A binder for the fungal delta-endotoxin CytB faces a mixed surface of helices, strands and loops, where hydrophobic side chains lie among charged groups and backbone atoms. Covering nonpolar surface pays only if the polar groups buried along with it find partners. All structures and outcomes here come from computation, and only experiments could confirm them.

Target sequence: MANQKSTKFDNFSKLPSGLVHTSLEVTKYAGDYLKLEKDKSWYDWKSFKQSLDQYKGDDLTFDKYKEVTIDQHERTVQIMVDQIVKYLVDVLSIALGAAEIKALTATIQATFTTLKEKSSHGWLNFNKSSNGTNSSWEYRIQFAFPNPDIPDYFYALITTIKLEADITDESEWWGLVASSSKNFSAEIKAMELIVKEGFKDPNRK

The starting design, an 81-residue minibinder with three helices: MSEEREFLVQFLMNMLAQLYSFNRLYEQNPDGEVSEELKEFLEDTKEEFYEILEELLEEFKDDKDSYEIVKIIKEYLEELV

Predicted structure:
């Protein structure tokens, strides 16, 4: 497999403890922009971007933001996940190896599984929005990738993935891996941030 | 480094990201329309996450790098309590 050539990112699992701390600080910061009303959940990208514009520290820098809508007709959720991953990889400033791509794919698929488990316990689904004939699920998924050339820096990939379909029955959503009976769309919004070790959530310092 | 470890770290960090977001929402409006459901979700999910992290610490007792990462994640989860 020509894409298996070793790179510095083959060592992604060797993330130093300091970068893990800092990655979690980014997670906390970005998490302040989730909004929730009774029947509606969404990520407030506008407010997050405004907060980033006002941030004066040199340890967190906006790099790029991209969004796309992917329409699927009579395809499996697995094919949609593969297309989502392809798009996210294209956003990144760094090349990912096969192991990292597989981990990204598994994380996105696991996000759907985690929501199913919580829904099956009869608890309200805080990621769902509906309008009576259509429903959507918006997931926030974050990743951290070490900078291959500068060990004190990493890239944070902040994403929201909104799946939308003509589905009103929650059980149909949880069968998506095996089902191809509905058209689905995915709205992907992704932001890459350049983060230096030591960044602290400015909203909770 | 195994693919399982890379997947696990990213998965755990994303679970923690969800908990931080919903905990913040609860803190900002503890008497809100969905506050009781949100509180129950936070309590149940924190307990479930603690159980997972404790199992992983035991599993990784001979893998210093993985152990340290899981320990850091557990420290951040404890901040929510």
């Amino acid at each position: 497999m020509a894409n298996q050539k070793s790179t510095k990112f083959d060592n992604f699992s060797k993330l130093p403890s300091g970068l893990v701390h800092t990655s979690l600080e980014v997670t906390k910061y970005a998490g302040d922009y989730l909004k929730l009303e009774k029947d509606k959940s969404w990520y407030d990208w506008k407010s997050f971007k405004q907060s980033l514009d006002q941030y004066k520290g040199d340890d967190l820098t906006f790099d790029k933001y991209k969004e796309v809508t992917i329409d699927q007709h009579e395809r499996t959720v697995q094919i949609m996940v593969d297309q989502i991953v392809k798009y996210l990889v294209d956003v990144l400033s760094i090349a990912l190896g096969a192991a990292e791509i597989k981990a990204l794919t598994a994380t996105i698929q696991a996000t759907f599984t985690t929501l199913k488990e919580k829904s099956s316990h009869g608890w309200l689904n805080f990621n769902k929005s509906s309008n009576g004939t259509n429903s959507s699920w918006e997931y926030r998924i974050q990743f951290a990738f070490p900078n291959p050339d500068i060990p004190d820096y990493f890239y944070a990939l902040i994403t929201t993935i909104k799946l939308e379909a003509d589905i009103t029955d929650e059980s149909e959503w949880w069968g998506l891996v095996a089902s191809s009976s509905k058209n689905f769309s995915a709205e992907i919004k992704a932001m890459e941030l350049i983060v230096k070790e030591g960044f602290k959530d400015p909203n909770r310092k | 480094m195994s693919e399982e470890r890379e997947f696990l770290v990213q998965f755990l960090m994303n679970m923690l990201a969800q908990l931080y977001s919903f905990n913040r929402l609860y803190e900002q409006n503890p008497d809100g329309e969905v506050s009781e459901e949100l509180k129950e979700f936070l309590e149940d999910t924190k307990e479930e996450f603690y159980e997972i992290l404790e199992e992983l610490l035991e599993e990784f007792k001979d893998d210093k790098d993985s152990y340290e990462i899981v320990k850091i994640i557990k420290e951040y989860l404890e901040e929510l309590v």

Each step makes substitutions in the binder and is compared with the running best, which is initially the starting design.

Step 1, I69->M + I72->V, is predicted to weaken binding. Both positions lie in helix 3. M69 keeps the contact with target V20 and adds F12, while the shorter V72 holds V20 and H21 but loses S17. The binder also shifts, and its E3 leaves target K102. Lost coverage at position 72 may contribute, but neither substitution is tested alone.

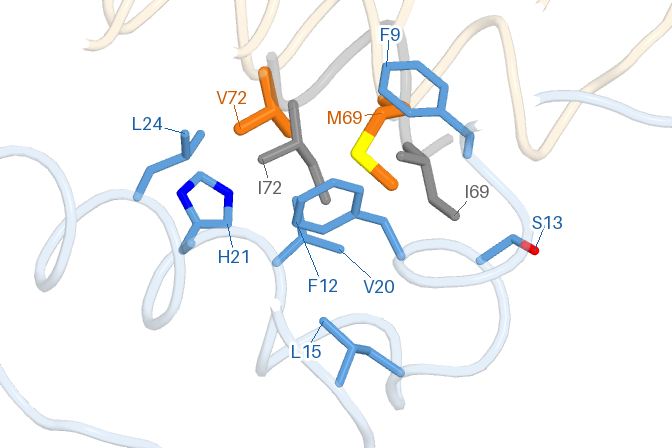
I72->V and I69->M near target F12, V20 and H21, with old side chains in gray, new ones in orange and target residues in blue. Each close-up shows one of several predicted models, with close polar atoms joined by dashes; the text follows the consensus of the predictions, so the two can differ.

With F7->L + N14->L + Y76->M in step 2, the modelled interface deteriorates sharply. Originally, F7 in helix 1 covers target A106, T107 and A110, N14 hydrogen-bonds to the backbone of target Q142, and Y76 in helix 3 bonds to target E25 and the H21 backbone. The variant has no reliable placement, so its contacts are unknown. Exchanging two polar anchors for hydrophobic side chains is a plausible cause.

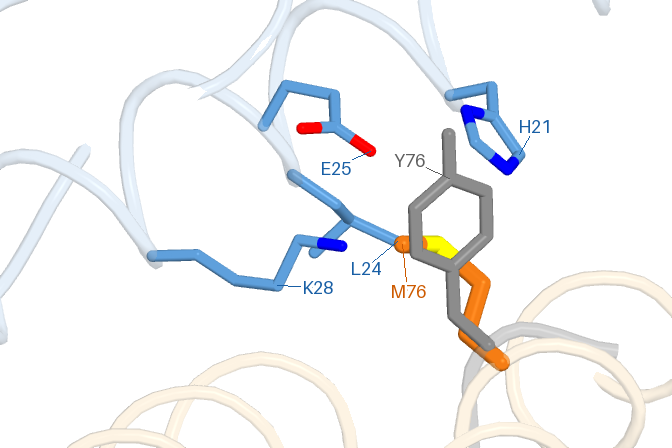
Y76->M beside target H21, L24, E25 and K28.

Step 3, S21->T + I73->D, is expected to give a much weaker binder. S21 in helix 1 nestles against target G31 and L34, hydrogen-bonding to the G31 backbone and to R140. Threonine keeps L34 and R140 but loses G31, perhaps because its methyl group prevents a close approach. Position 73 only grazes target L24 either way, though aspartate could be costly for the binder's own fold.

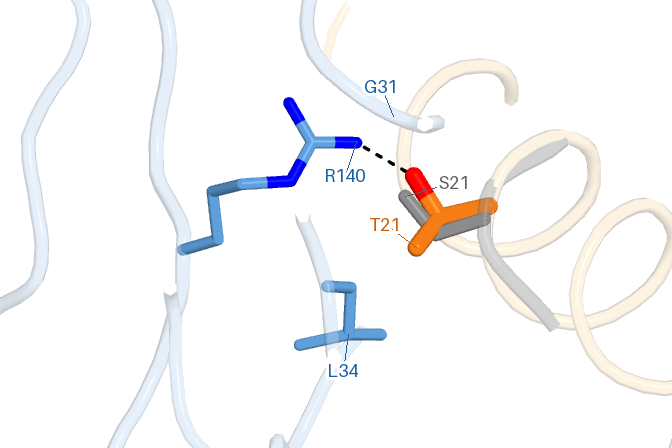
S21->T with target G31, L34 and R140.

In step 4, E3->D + F7->Y + L38->M probably reduces predicted binding. The shorter D3 gives up the salt bridge to target K102, and M38 in helix 2 loses leucine's contact with target F126. Y7 retains phenylalanine's partners and adds target A103 as the binder shifts, which seems insufficient compensation.

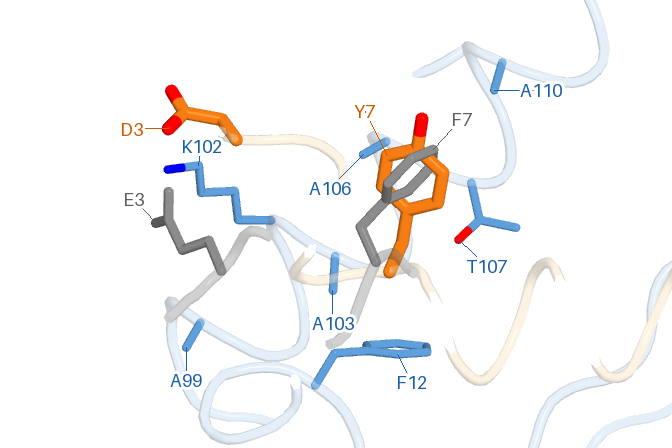
F7->Y and E3->D near target K102, A103, A106, T107 and A110.

Step 5, Y20->R + E37->R + F41->Y, is predicted to destabilize the complex. In helix 1, R20 still lies against target K28, now putting like charges together. In helix 2, position 37 remains marginal, while Y41 loses phenylalanine's contact with target W123 and merely brushes K118 and G122 in a shifted complex. Both repulsion and lost aromatic contact could matter.

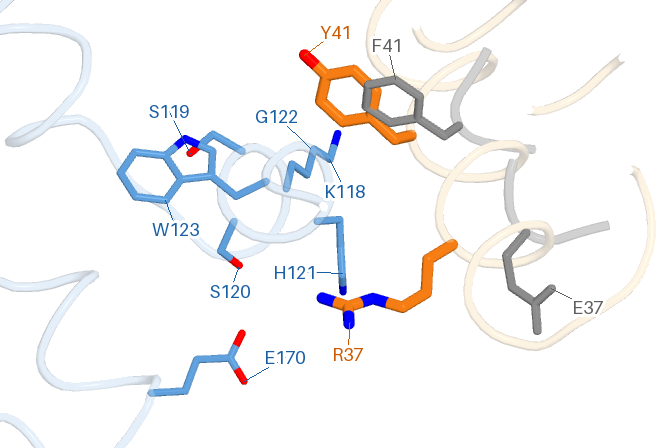
F41->Y and E37->R near target K118, S120, H121, G122 and W123.

Predicted binding is reduced in step 6 by F7->Y + A17->I + L38->I. Y7 trades target A110 for A103, and I38 loses target F126. In helix 1, I17 keeps target T27 and reaches Q142, but alanine's backbone hydrogen bond to R140 disappears. The binder moves, suggesting that a branched side chain may hold this stretch too far from the target's strand.

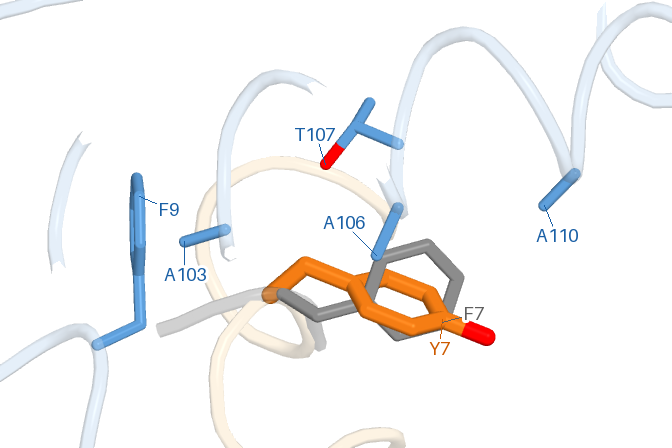
F7->Y beside target A103, A106, T107 and A110.

Step 7, Q10->F + L16->F + F22->Y, is predicted to strengthen binding greatly. All three sit in helix 1. F10 gives up glutamine's hydrogen bond to the target A144 backbone, but keeps F12 and adds A103 and F143, a nonpolar setting suited to a ring. F16 extends leucine's contact with target L24 to T27 and K28. Y22 keeps target L34 and F126, and its hydroxyl finds the L124 backbone. Nearby, binder Y20 gains a hydrogen bond to target D32. The credit cannot be divided, and all three substitutions carry forward into the new running best.

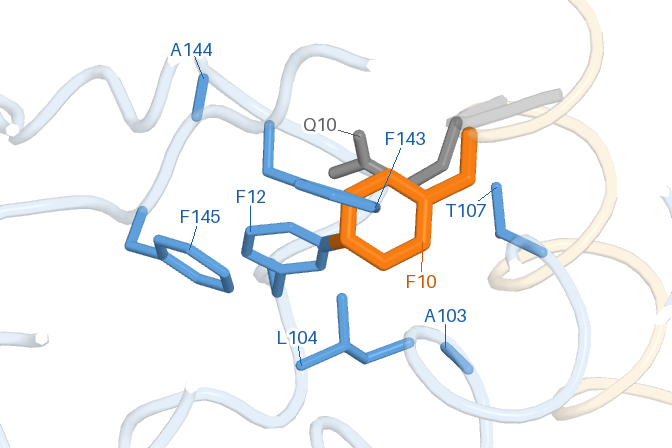
Q10->F among target F12, A103, F143 and A144.

After E37->A + F41->I in step 8, the design is expected to be a weaker binder. Neither residue at position 37 holds a lasting target contact. F41 rests against target W123 and L124, whereas isoleucine reaches only H121. As in step 5, replacing this phenylalanine accompanies the loss of W123, so its shape may matter.

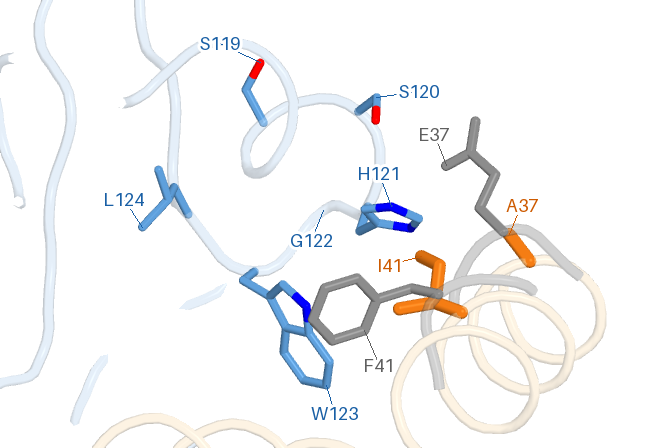
F41->I and E37->A near target H121, W123 and L124.

Step 9, R5->Y + F10->L, leaves predicted binding essentially unchanged. Y5 in helix 1 removes a positive charge near target K14 and only skims K8 and F9. L10 keeps target F143 but loses F12 and A103. The binder shifts, bringing its L8 and V9 against target F9, so gains and losses may cancel. The running best stays.

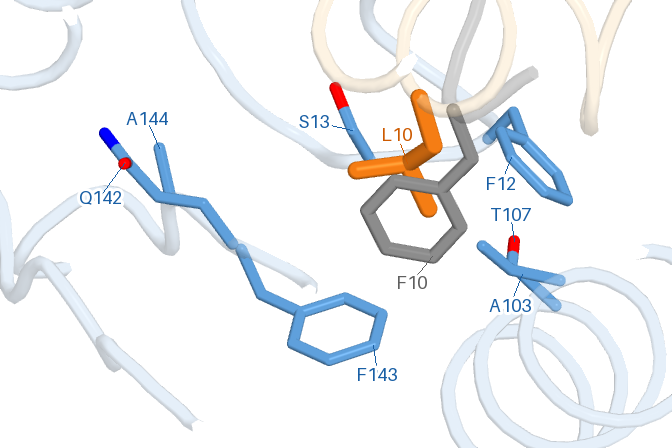
F10->L with target F12, A103 and F143.

In step 10, F16->V + Y76->V is predicted to weaken binding severely. V16 loses the ring's contacts with target L24, T27 and K28. V76 still touches L24 and K28, but cannot make tyrosine's hydrogen bonds to H21 and E25. The binder shifts, and its A17 and Y20 also lose hydrogen bonds. Valine appears too short to cover this target helix.

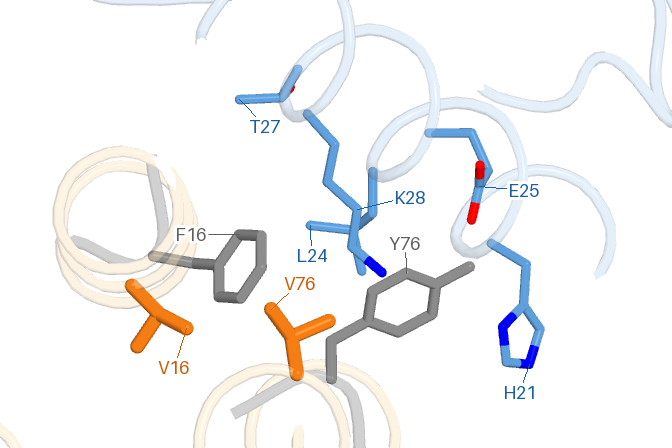
Y76->V and F16->V along target H21, L24, E25, T27 and K28.

The modelled interface deteriorates in step 11 with E3->D + M15->Y + Q18->W, all in helix 1. Here D3 preserves the salt bridge to target K102, while Y15 loses a faint contact with target W123. W18 exchanges glutamine's hydrogen bond to the target R140 backbone for one to the G122 backbone, and leans on W123 and L124. Binder Y20 loses target G31, but the contacts offer no clear explanation.

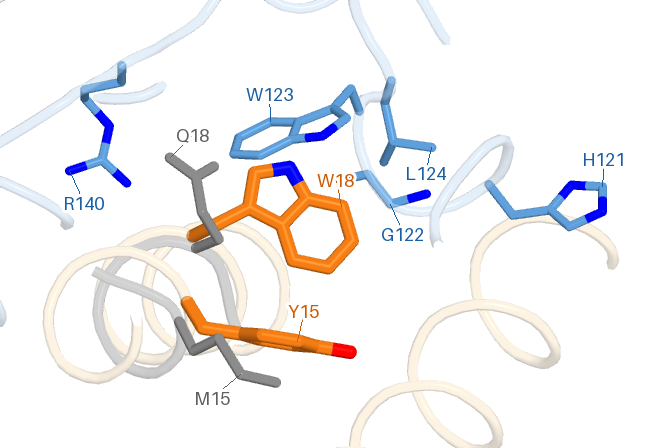
Q18->W and M15->Y near target G122, W123, L124 and R140.

Step 12, E33->Q + I72->Y, is predicted to destabilize the complex strongly. In the loop after helix 1, neutral Q33 largely withdraws from target K38. Y72 meets the same target S17, V20 and H21 as isoleucine, yet the binder moves and its Y22 loses the hydrogen bond to target L124. The larger ring may be forcing that movement.

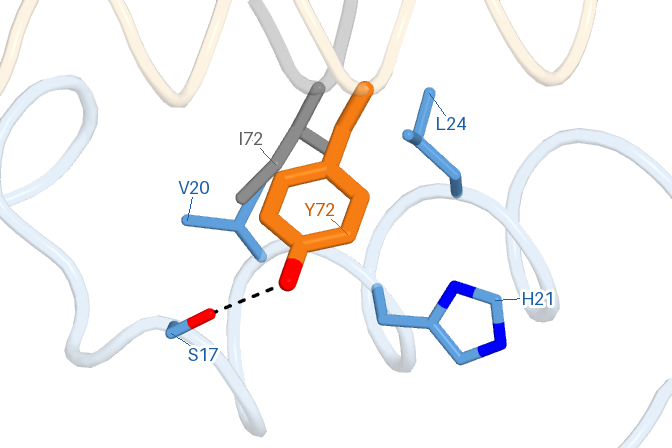
I72->Y against target S17, V20 and H21.

With E6->I + I69->M in step 13, predicted binding is improved. E6 in helix 1 touches target S13, whereas I6 settles against A99, E100 and A103, offering nonpolar surface to the alanines and no repelling charge to the glutamate. M69 keeps target V20 and drops K14, and binder F10 gains target L104. Since M69 also appears in step 1, I6 is the likelier contributor, though it is not isolated. Both substitutions join the running best.

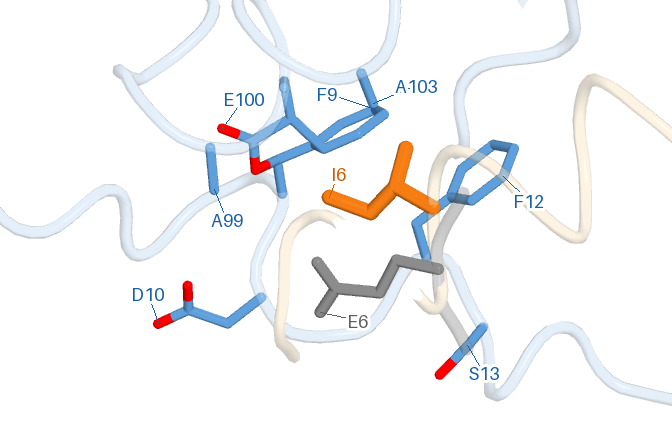
E6->I with target S13, A99, E100 and A103.

Step 14, Y22->E + V34->A + M69->H, is expected to produce a far weaker binder. E22 loses tyrosine's contacts with target L34 and L124, including the backbone hydrogen bond. In the binder's loop, A34 gives up target L36 and W123 and scarcely reaches K38. H69 keeps target V20 and adds L15 in a shifted complex. A charge and a tiny side chain seem poor replacements on this largely hydrophobic patch.

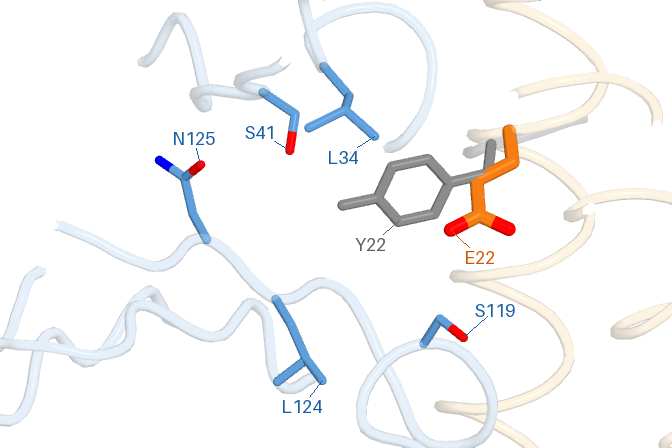
Y22->E near target L34 and L124.

M13->S + Q18->M + Y20->V, in step 15, is predicted to weaken binding. Within helix 1, S13 loses methionine's contact with target S23, and M18 loses a slight one with target N125. V20 retains target K28 but loses G31 and the hydrogen bond to D32. Binder S21 also loses its bond to the G31 backbone, suggesting a looser fit locally.

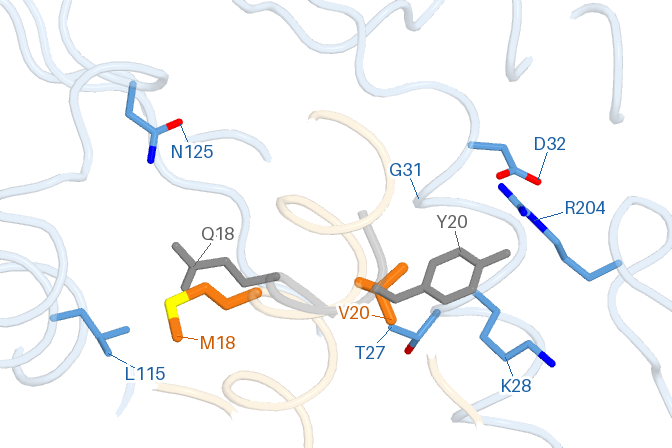
Y20->V and Q18->M near target K28, G31, D32 and N125.

In step 16, F10->W + Y20->W + D44->Y leaves predicted binding about level. W10 keeps most of phenylalanine's partners, swaps target F12 for F9 and hydrogen-bonds to the A144 backbone. W20 stays against target K28 and G31, trading the bond to D32 for one to the K28 backbone. In helix 2, Y44 touches target H121 without aspartate's hydrogen bond. Binder E3 loses its salt bridge, and the changes apparently offset one another. None is kept.

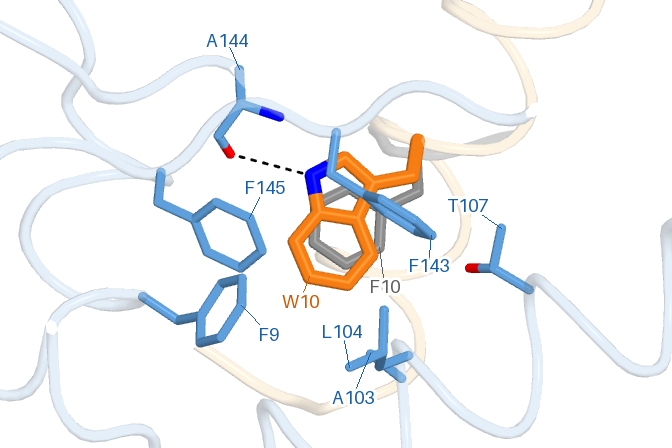
F10->W among target F9, A103, L104, F143, A144 and F145.

The overall best is the design from step 13, carrying E6->I + Q10->F + L16->F + F22->Y + I69->M. It has a confidently modelled interface and is expected to be a much stronger binder than the start.

Final sequence: MSEERIFLVFFLMNMFAQLYSYNRLYEQNPDGEVSEELKEFLEDTKEEFYEILEELLEEFKDDKDSYEMVKIIKEYLEELV

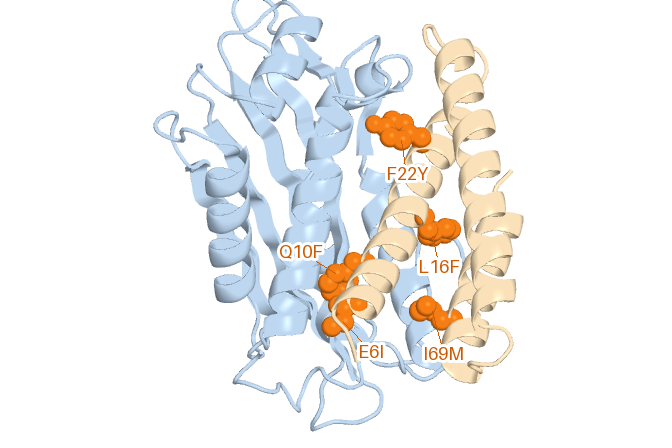
The whole final complex, with the target in pale blue, the binder in pale orange and side chains that differ from the start as orange spheres.

The predictions favor a binder whose first helix carries most of the interface, although every preference is inferred from combined substitutions. Binder I6, F7 and F10 supply nonpolar cover along the target helix from A99 to A110, with F10 also reaching F143 and F145. Position 10 appears to accept leucine or tryptophan too, given suitable accompanying changes. Large rings at binder positions 16, 20 and 76 suit the target helix from H21 to D32, and binder Y22, V34 and F41 suit the patch around target L34, L36, W123 and L124.

Favored polar anchors include binder N14 at the target Q142 backbone and the tyrosine hydroxyls at positions 20, 22 and 76. Small residues, A17 and S21, fit where the binder approaches target R140 and G31, and position 72 seems best served by medium-sized isoleucine. The predictions argue against branching at 17 or 21, shrinking the rings at 16, 20 or 76 to valine, replacing F41 with tyrosine or isoleucine, and placing arginine at 20 or glutamate at 22.